Q: What is the target, and where does the binder sit?

A: It is ribose-phosphate pyrophosphokinase 1 (prs1) from Archaeoglobus fulgidus. The site spans helices, strands and loops, mixing hydrophobic patches with charged side chains and exposed backbone. The structures and outcomes here are all computed, with no binding measurements behind them.

Q: The target sequence is: MVILVGGTNGLMALKVAKISGLPLCYSHVDRYPDGEKYFRFASNIDGEDVVIFNSMHPNPDEIIFETLLIAETAYSNGARSVTCVFPYFAYARSLDTVKGEALPIKTVVKVLKAAGVKKIITVDFHLQENVFGVEHVDLTGMEKLAEYCLEEFSDSFTVLAPDEKAAFWAEKFAAKANCDVVALRKIRIDAENVIIDDLRTGVEGDVVIVDDIVSTGGTVCQAARIAKRAGARRVFVACTHAILARDAMMRILESGIEDIVSTDTILSPVSHVSVADVIASALS

The starting design, a helical minibinder of 111 residues, is: SPENIEELLQLIEKLIDRIEKLAEKIKGDPHELLMEIYELAEAIYRLFDELLKLANADIAEEVAQLAEAIFDLLTEISQLAQQGSPEKLRDKIKRLAELIQTLADKLEQLS

A model of the two together, with the target as the first chain:
């Protein structure tokens, strides 16, 4: 089994290789003058099980195509199998579509399978179900995030899920932190009045807002305002995947959030929690 | 290739210039300072992705250790910028430039 460092998050792949003791596979990556991608294995991979590491951020379409190119090239050079580690897997927003709307996760899965990918490993996959039609192992960063928050943010806090979908990850986090979870939801009383039910009685002390993904920051900023109005002392954010558009960090800092932490599935100034050991254990 | 290494070294020179200009913004608008720090961090992360495609087994561990030191330092810089600690921030920005120069030295070993 050999680890191929893909086009993104190469530091994760190196950490996993060091922890697991698995050898690295070297390659030459370039572009032709017209912008077409060039790829060549520099290591002999004949008879090997190849593990491709590629986080689907910031350029998911380019990273997906690169992964297909590497997988096909691996088999053409005698690889026995191809496993993909996608620490962040894009295009997993929803299975629900309106008429005429694309469902890109179906396309991505179809082409990965067609390229001969036999196993997919993810961390906190957003859809919470196997959509791949191949072996799928979904790992979690929530326990590692909970440990970090207990050590670095506060020794006592309430976990707040910013919406009902986030409750799934917030409950995993809270189980490790041994604390309660409160999930935000809206209750419509009439056309003009909406009550935020679960924080009506107030909250005292520190709050950690937990979700799998923070993108533009809008959801966590809204949850932070509600927590502060309910009496929260300090509000923190923990997420697995910190996408953070440029304006997201400004918005988060201006909303009264004390600090934010993520895992290293996407590298950023807040990616302080490594999941490399969790991934390495799944490869053994 | 030697051409890819030269391109990365030119990008490193531009990064060092940006780090030095960051020091000039310490007493300016705190939000503009934090935005520049975040943009610089993103550029550095992408540089490491490119470097790791070129690294051989002998220096891959050294490159990874340097990356961790630089990322930790970017975190400290972000925190100091929020706290308004200009002397400590200036020292950390200077240290960041030194680590990026060390990265340039490691990259030259590949050529």

What does A64F do in the binder's third helix?

A: Predicted binding is essentially unchanged, so alanine stays. A64 only grazes target L11 and L14, whereas phenylalanine rests against both and against K15. The added contact brings no evident benefit.

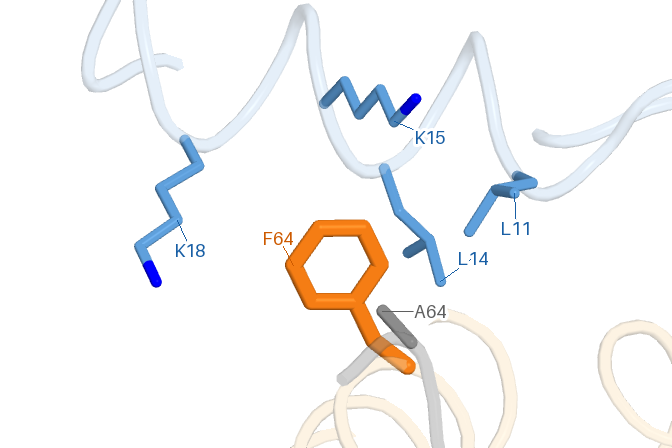
A64F beside target L11, L14, K15 and K18, with the old side chain gray, the new one orange and target residues blue. These views use one predicted model apiece and draw its polar contacts as dashes; the text counts only contacts that most of the models share.

Q: And A57V, early in that helix?

A: It scores below the start and is dropped. A57 lies against target Y26 and hydrogen-bonds to it through its backbone. With valine the binder cannot be placed reliably; a side chain branched so near the backbone may fit poorly here.

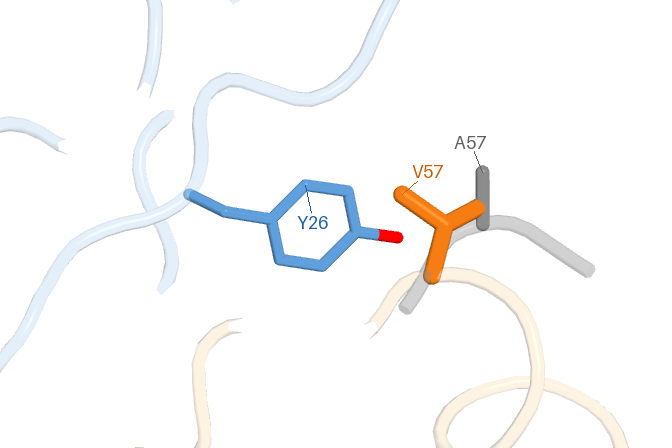
A57V next to target Y26.

Q: What about A64L?

A: It ranks higher and becomes the working design. Leucine reaches target L14 and K15, and binder F48 gains contact with target L11, although contacts with target R246 are lost. Since phenylalanine brings no gain, shape probably matters more than bulk.

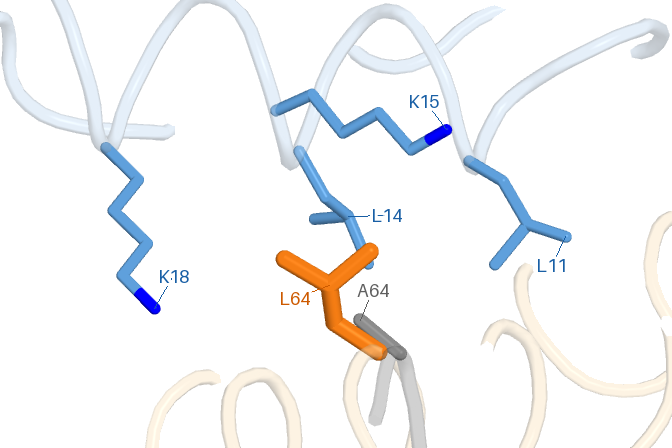
A64L among target L11, L14, K15 and K18.

Q: How does Q82H fare, farther along the third helix?

A: Predicted binding is reduced, so glutamine stays. Q82 brushes target L253 and E258; histidine adds only a glancing contact with D259. Being mostly neutral, it may offer this acidic patch little, though contacts also shift elsewhere.

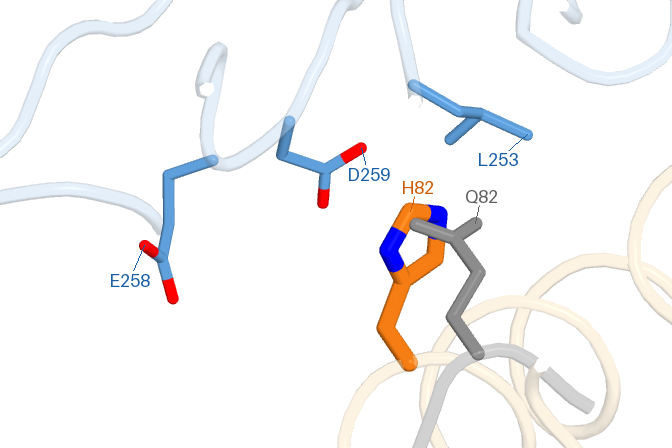
Q82H near target L253, E258 and D259.

Q: What happens with E68S, midway along that helix?

A: It scores far below the working design. E68 has only marginal contact with target K15, though they form a salt bridge in the start. Serine yields no dependable pose. Lost charge attraction or a less stable helix could be responsible.

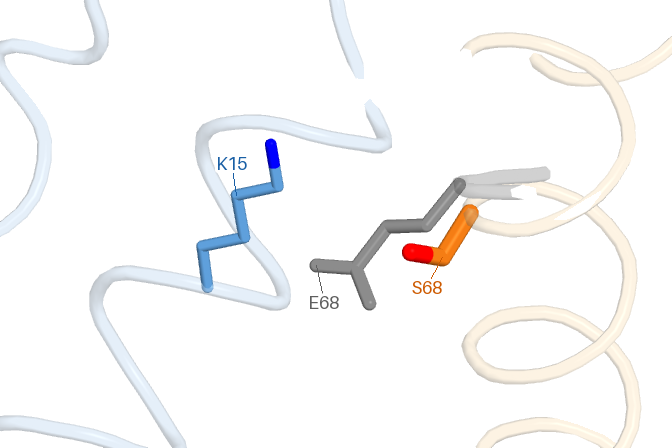
E68S opposite target K15.

Q: And M35W, in the second helix?

A: It ranks far lower. M35 nestles against target M250, while the tryptophan variant's placement is uncertain. A large rigid ring may not fit where flexible methionine does.

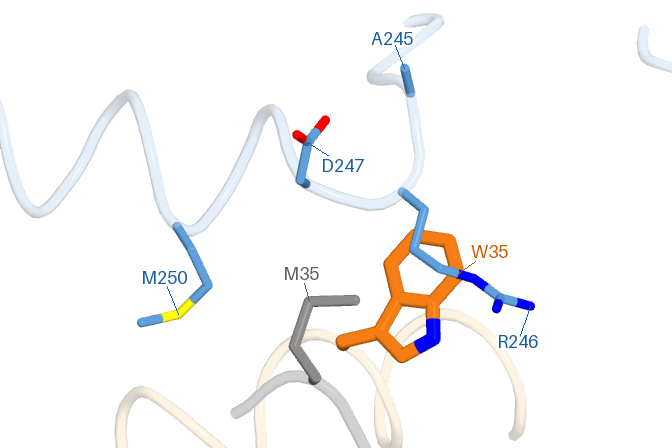
M35W with target R246, D247 and M250.

Q: What does V63N do in the third helix?

A: Predicted binding is greatly reduced, and the modelled complex is unreliable. V63 hardly reaches target L11, so its contacts do not explain the drop. Polar asparagine, a poor helix former, might unsettle the binder itself.

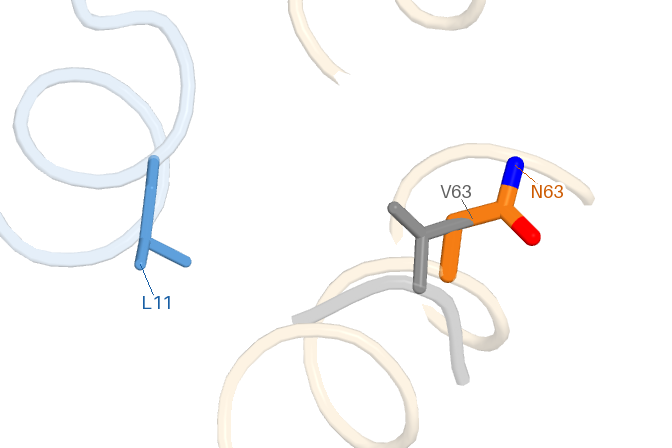
V63N near target L11.

Q: How about Q82R?

A: This trial scores above the working design and replaces it. Where glutamine merely skims the surface, arginine lies along target L253, hydrogen-bonds to the E258 backbone and forms a salt bridge with D259. Its reach and positive charge plausibly supply what glutamine and histidine lack.

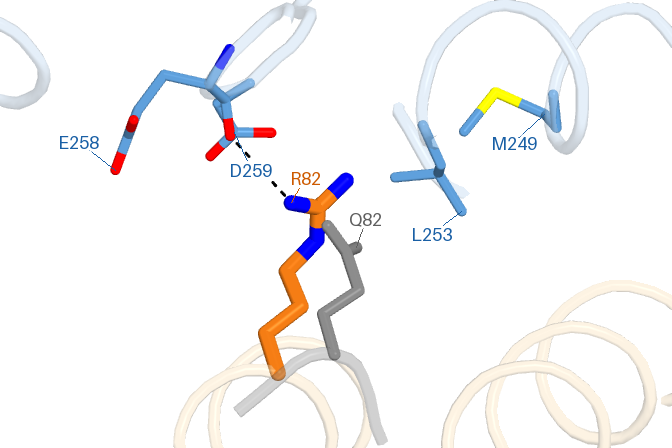
Q82R with target M249, L253, E258 and D259.

Q: What if H31V, in the second helix, comes with A60I and F71Y in the third?

A: The combination ranks far lower. V31 keeps histidine's contact with target M250 and adds E254; I60 keeps target L14 and adds Y26. Y71 leaves target L11 to hydrogen-bond with S271 and H272. Meanwhile binder Y45 loses its hydrogen bond to target S268, and binder E61 its salt bridge to target K18. No single substitution can be blamed.

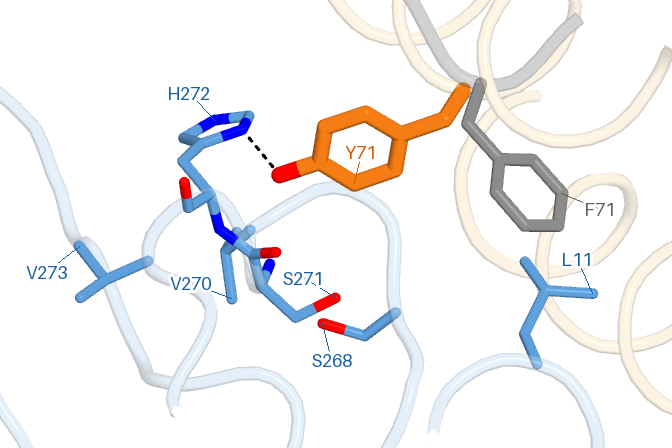
F71Y amid target L11, S271 and H272.

Q: And K53T with A55W, at the end of the second helix and in the following loop?

A: The pair scores slightly below the working design and is set aside. Position 53 trades target G7 for V29, and tryptophan, like alanine, scarcely meets target Y26. Binder D49 loses its hydrogen bond to the target G10 backbone, which may contribute.

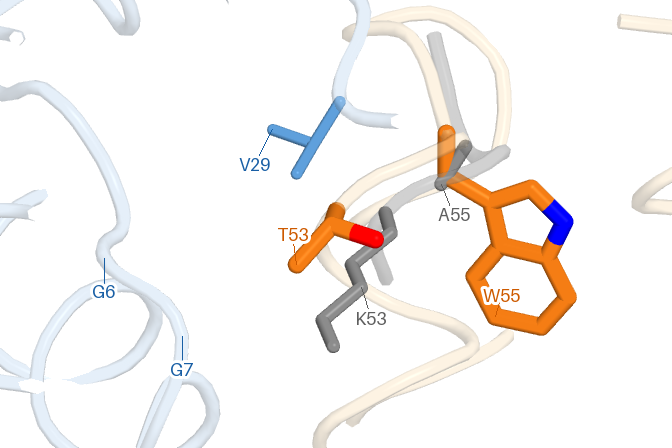
K53T and A55W, shown with target G6, G7 and V29.

Q: What about H31R, A55G and A57P together?

A: Predicted binding is greatly improved, and all three are carried forward. R31 keeps the contact with target M250 and adds a salt bridge to E254. Instead of grazing target Y26, position 55 now makes a backbone-to-backbone hydrogen bond with target S27, while P57 stays against target Y26. Glycine's freedom and proline's rigidity may shape the turn to suit that strand, but the credit cannot be divided among the substitutions.

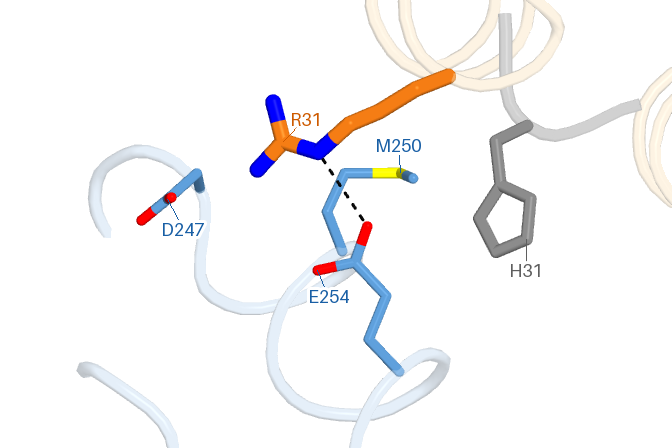
H31R beside target D247, M250 and E254.

Q: How do L54H and P57G, flanking the loop, fare with S78W in the third helix?

A: They score far below the working design. H54 hydrogen-bonds to target H28, which leucine only brushes. W78 covers target M249, L253 and P269, where serine has no lasting contact. G57, however, nearly loses target Y26. A second glycine may loosen the turn too much, though this trial does not isolate it.

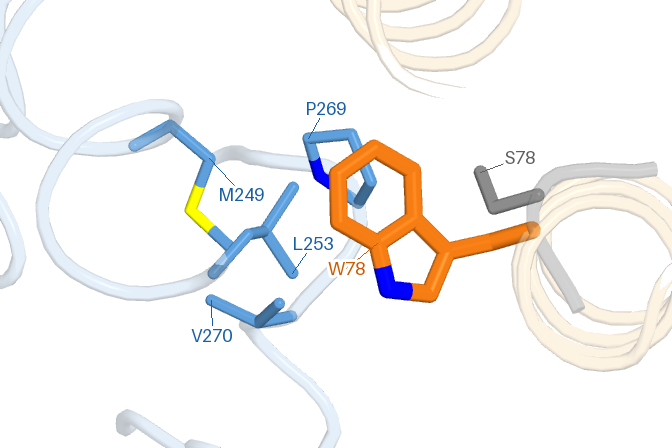
S78W with target M249, L253 and P269.

Q: And A41F, in the second helix, with P57F and S78L?

A: They rank about level with the working design, which stays. F41 meets target P269 as alanine does, and L78 just reaches it. F57 spreads beyond target Y26 to V5, L14, L24 and C25. Broader hydrophobic contact gives no net gain in this combination.

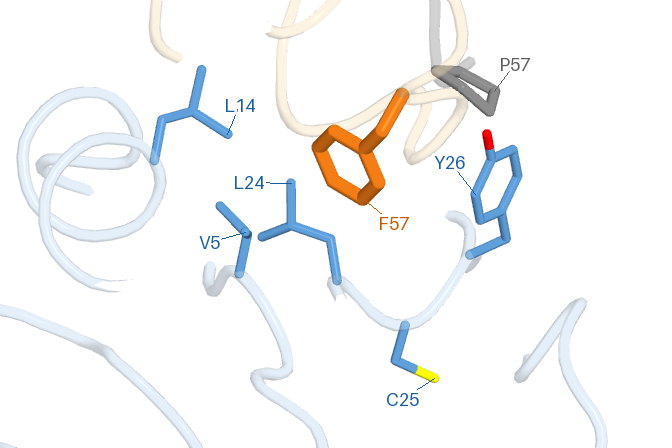
P57F among target V5, L14, L24, C25 and Y26.

Q: What comes of K53V, P57W and, in the third helix, T75H?

A: Predicted binding is reduced. W57 covers more surface around target Y26 than proline, and H75 adds a hydrogen bond to threonine's contact with target H272. But V53 lacks the backbone hydrogen bonds that K53 makes with target H28 and V29, a loss that may outweigh those additions.

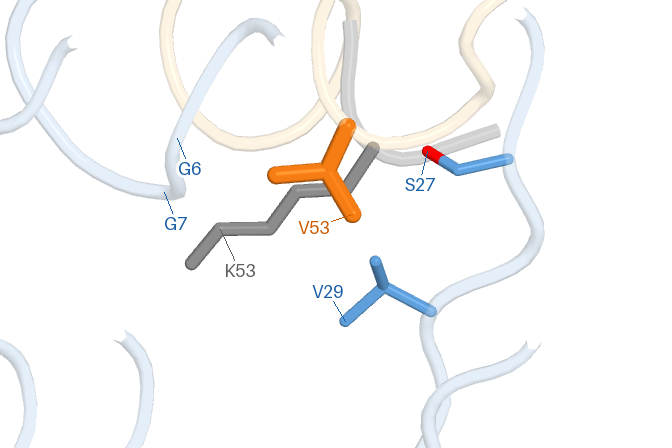
K53V near target G6, G7, S27 and V29.

Q: What about N4K, in the first helix, with F71M and S78F?

A: This set ranks slightly higher and is kept. K4 replaces asparagine's hydrogen bonds to target H28 and D30 with a salt bridge to D30. F78, unlike serine, settles onto target M249, M250, L253 and P269. M71 gives up phenylalanine's close fit against target S271 and H272, retaining only light contacts. Gains and losses may partly cancel.

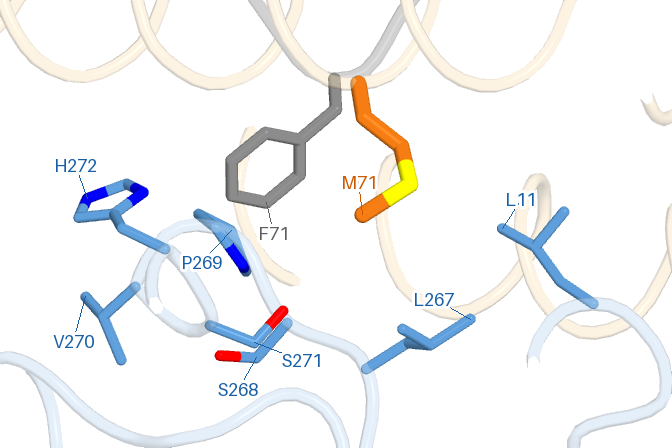
F71M with target L11, L267, S271 and H272.

Q: And L54Q with P57I?

A: The pair ranks far lower. Position 54 keeps its backbone hydrogen bond to target H28, and position 57 still meets target Y26, so local contacts explain little. Elsewhere, binder K4 loses target D30, and binder D29 approaches the like-charged target E254, suggesting an unfavorable shift of the binder.

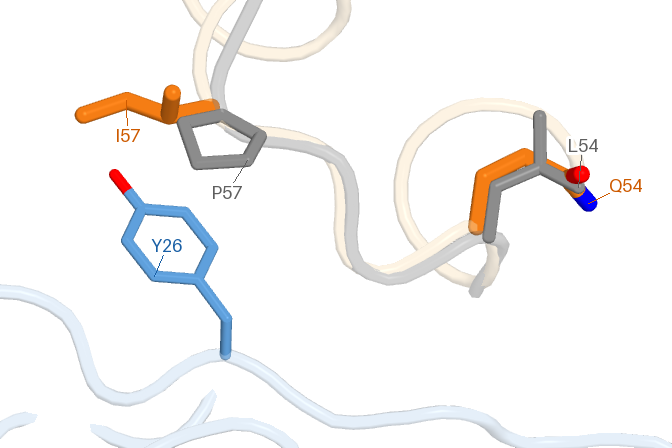
L54Q and P57I, shown with target Y26.

Q: Which design ranks highest overall?

A: The one carrying N4K, H31R, A55G, A57P, A64L, F71M, S78F and Q82R. It scores far above the start, with a confidently predicted interface. Its sequence is: SPEKIEELLQLIEKLIDRIEKLAEKIKGDPRELLMEIYELAEAIYRLFDELLKLGNPDIAEEVLQLAEAIMDLLTEIFQLARQGSPEKLRDKIKRLAELIQTLADKLEQLS

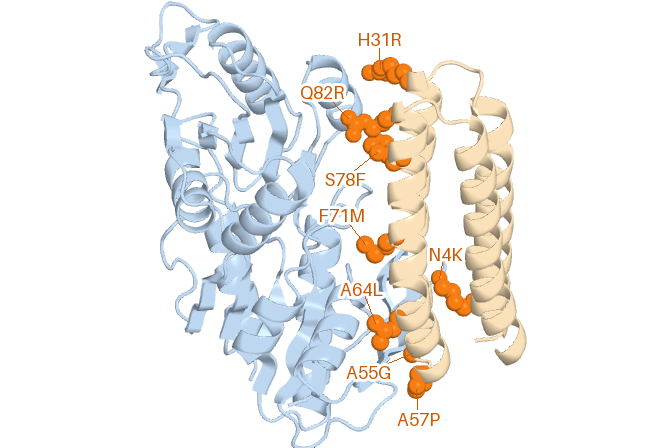
The final complex, with the target pale blue, the binder pale orange and side chains that differ from the start as orange spheres.

Q: So what does this target want from a binder?

A: The predictions favor long, positive side chains facing its acidic residues: binder R82 at target D259, R31 at target D247 and E254, and K4 at target D30. They also favor fitted hydrophobic contacts: binder L64 on target L14, M35 on target M250, and Y38 and F78 around target M249 and P269. Binder D49 hydrogen-bonds to the backbone of target N9 and G10, while the backbone of binder K53 to G55 engages target S27 to V29, with P57 against target Y26. Of the retained substitutions, only A64L and Q82R are tested alone.

The predictions disfavor tryptophan at binder position 35, valine at 57, asparagine at 63, serine at 68 and histidine at 82. No combination replacing P57 ranks higher, and extra contact alone is no guarantee of better predicted binding.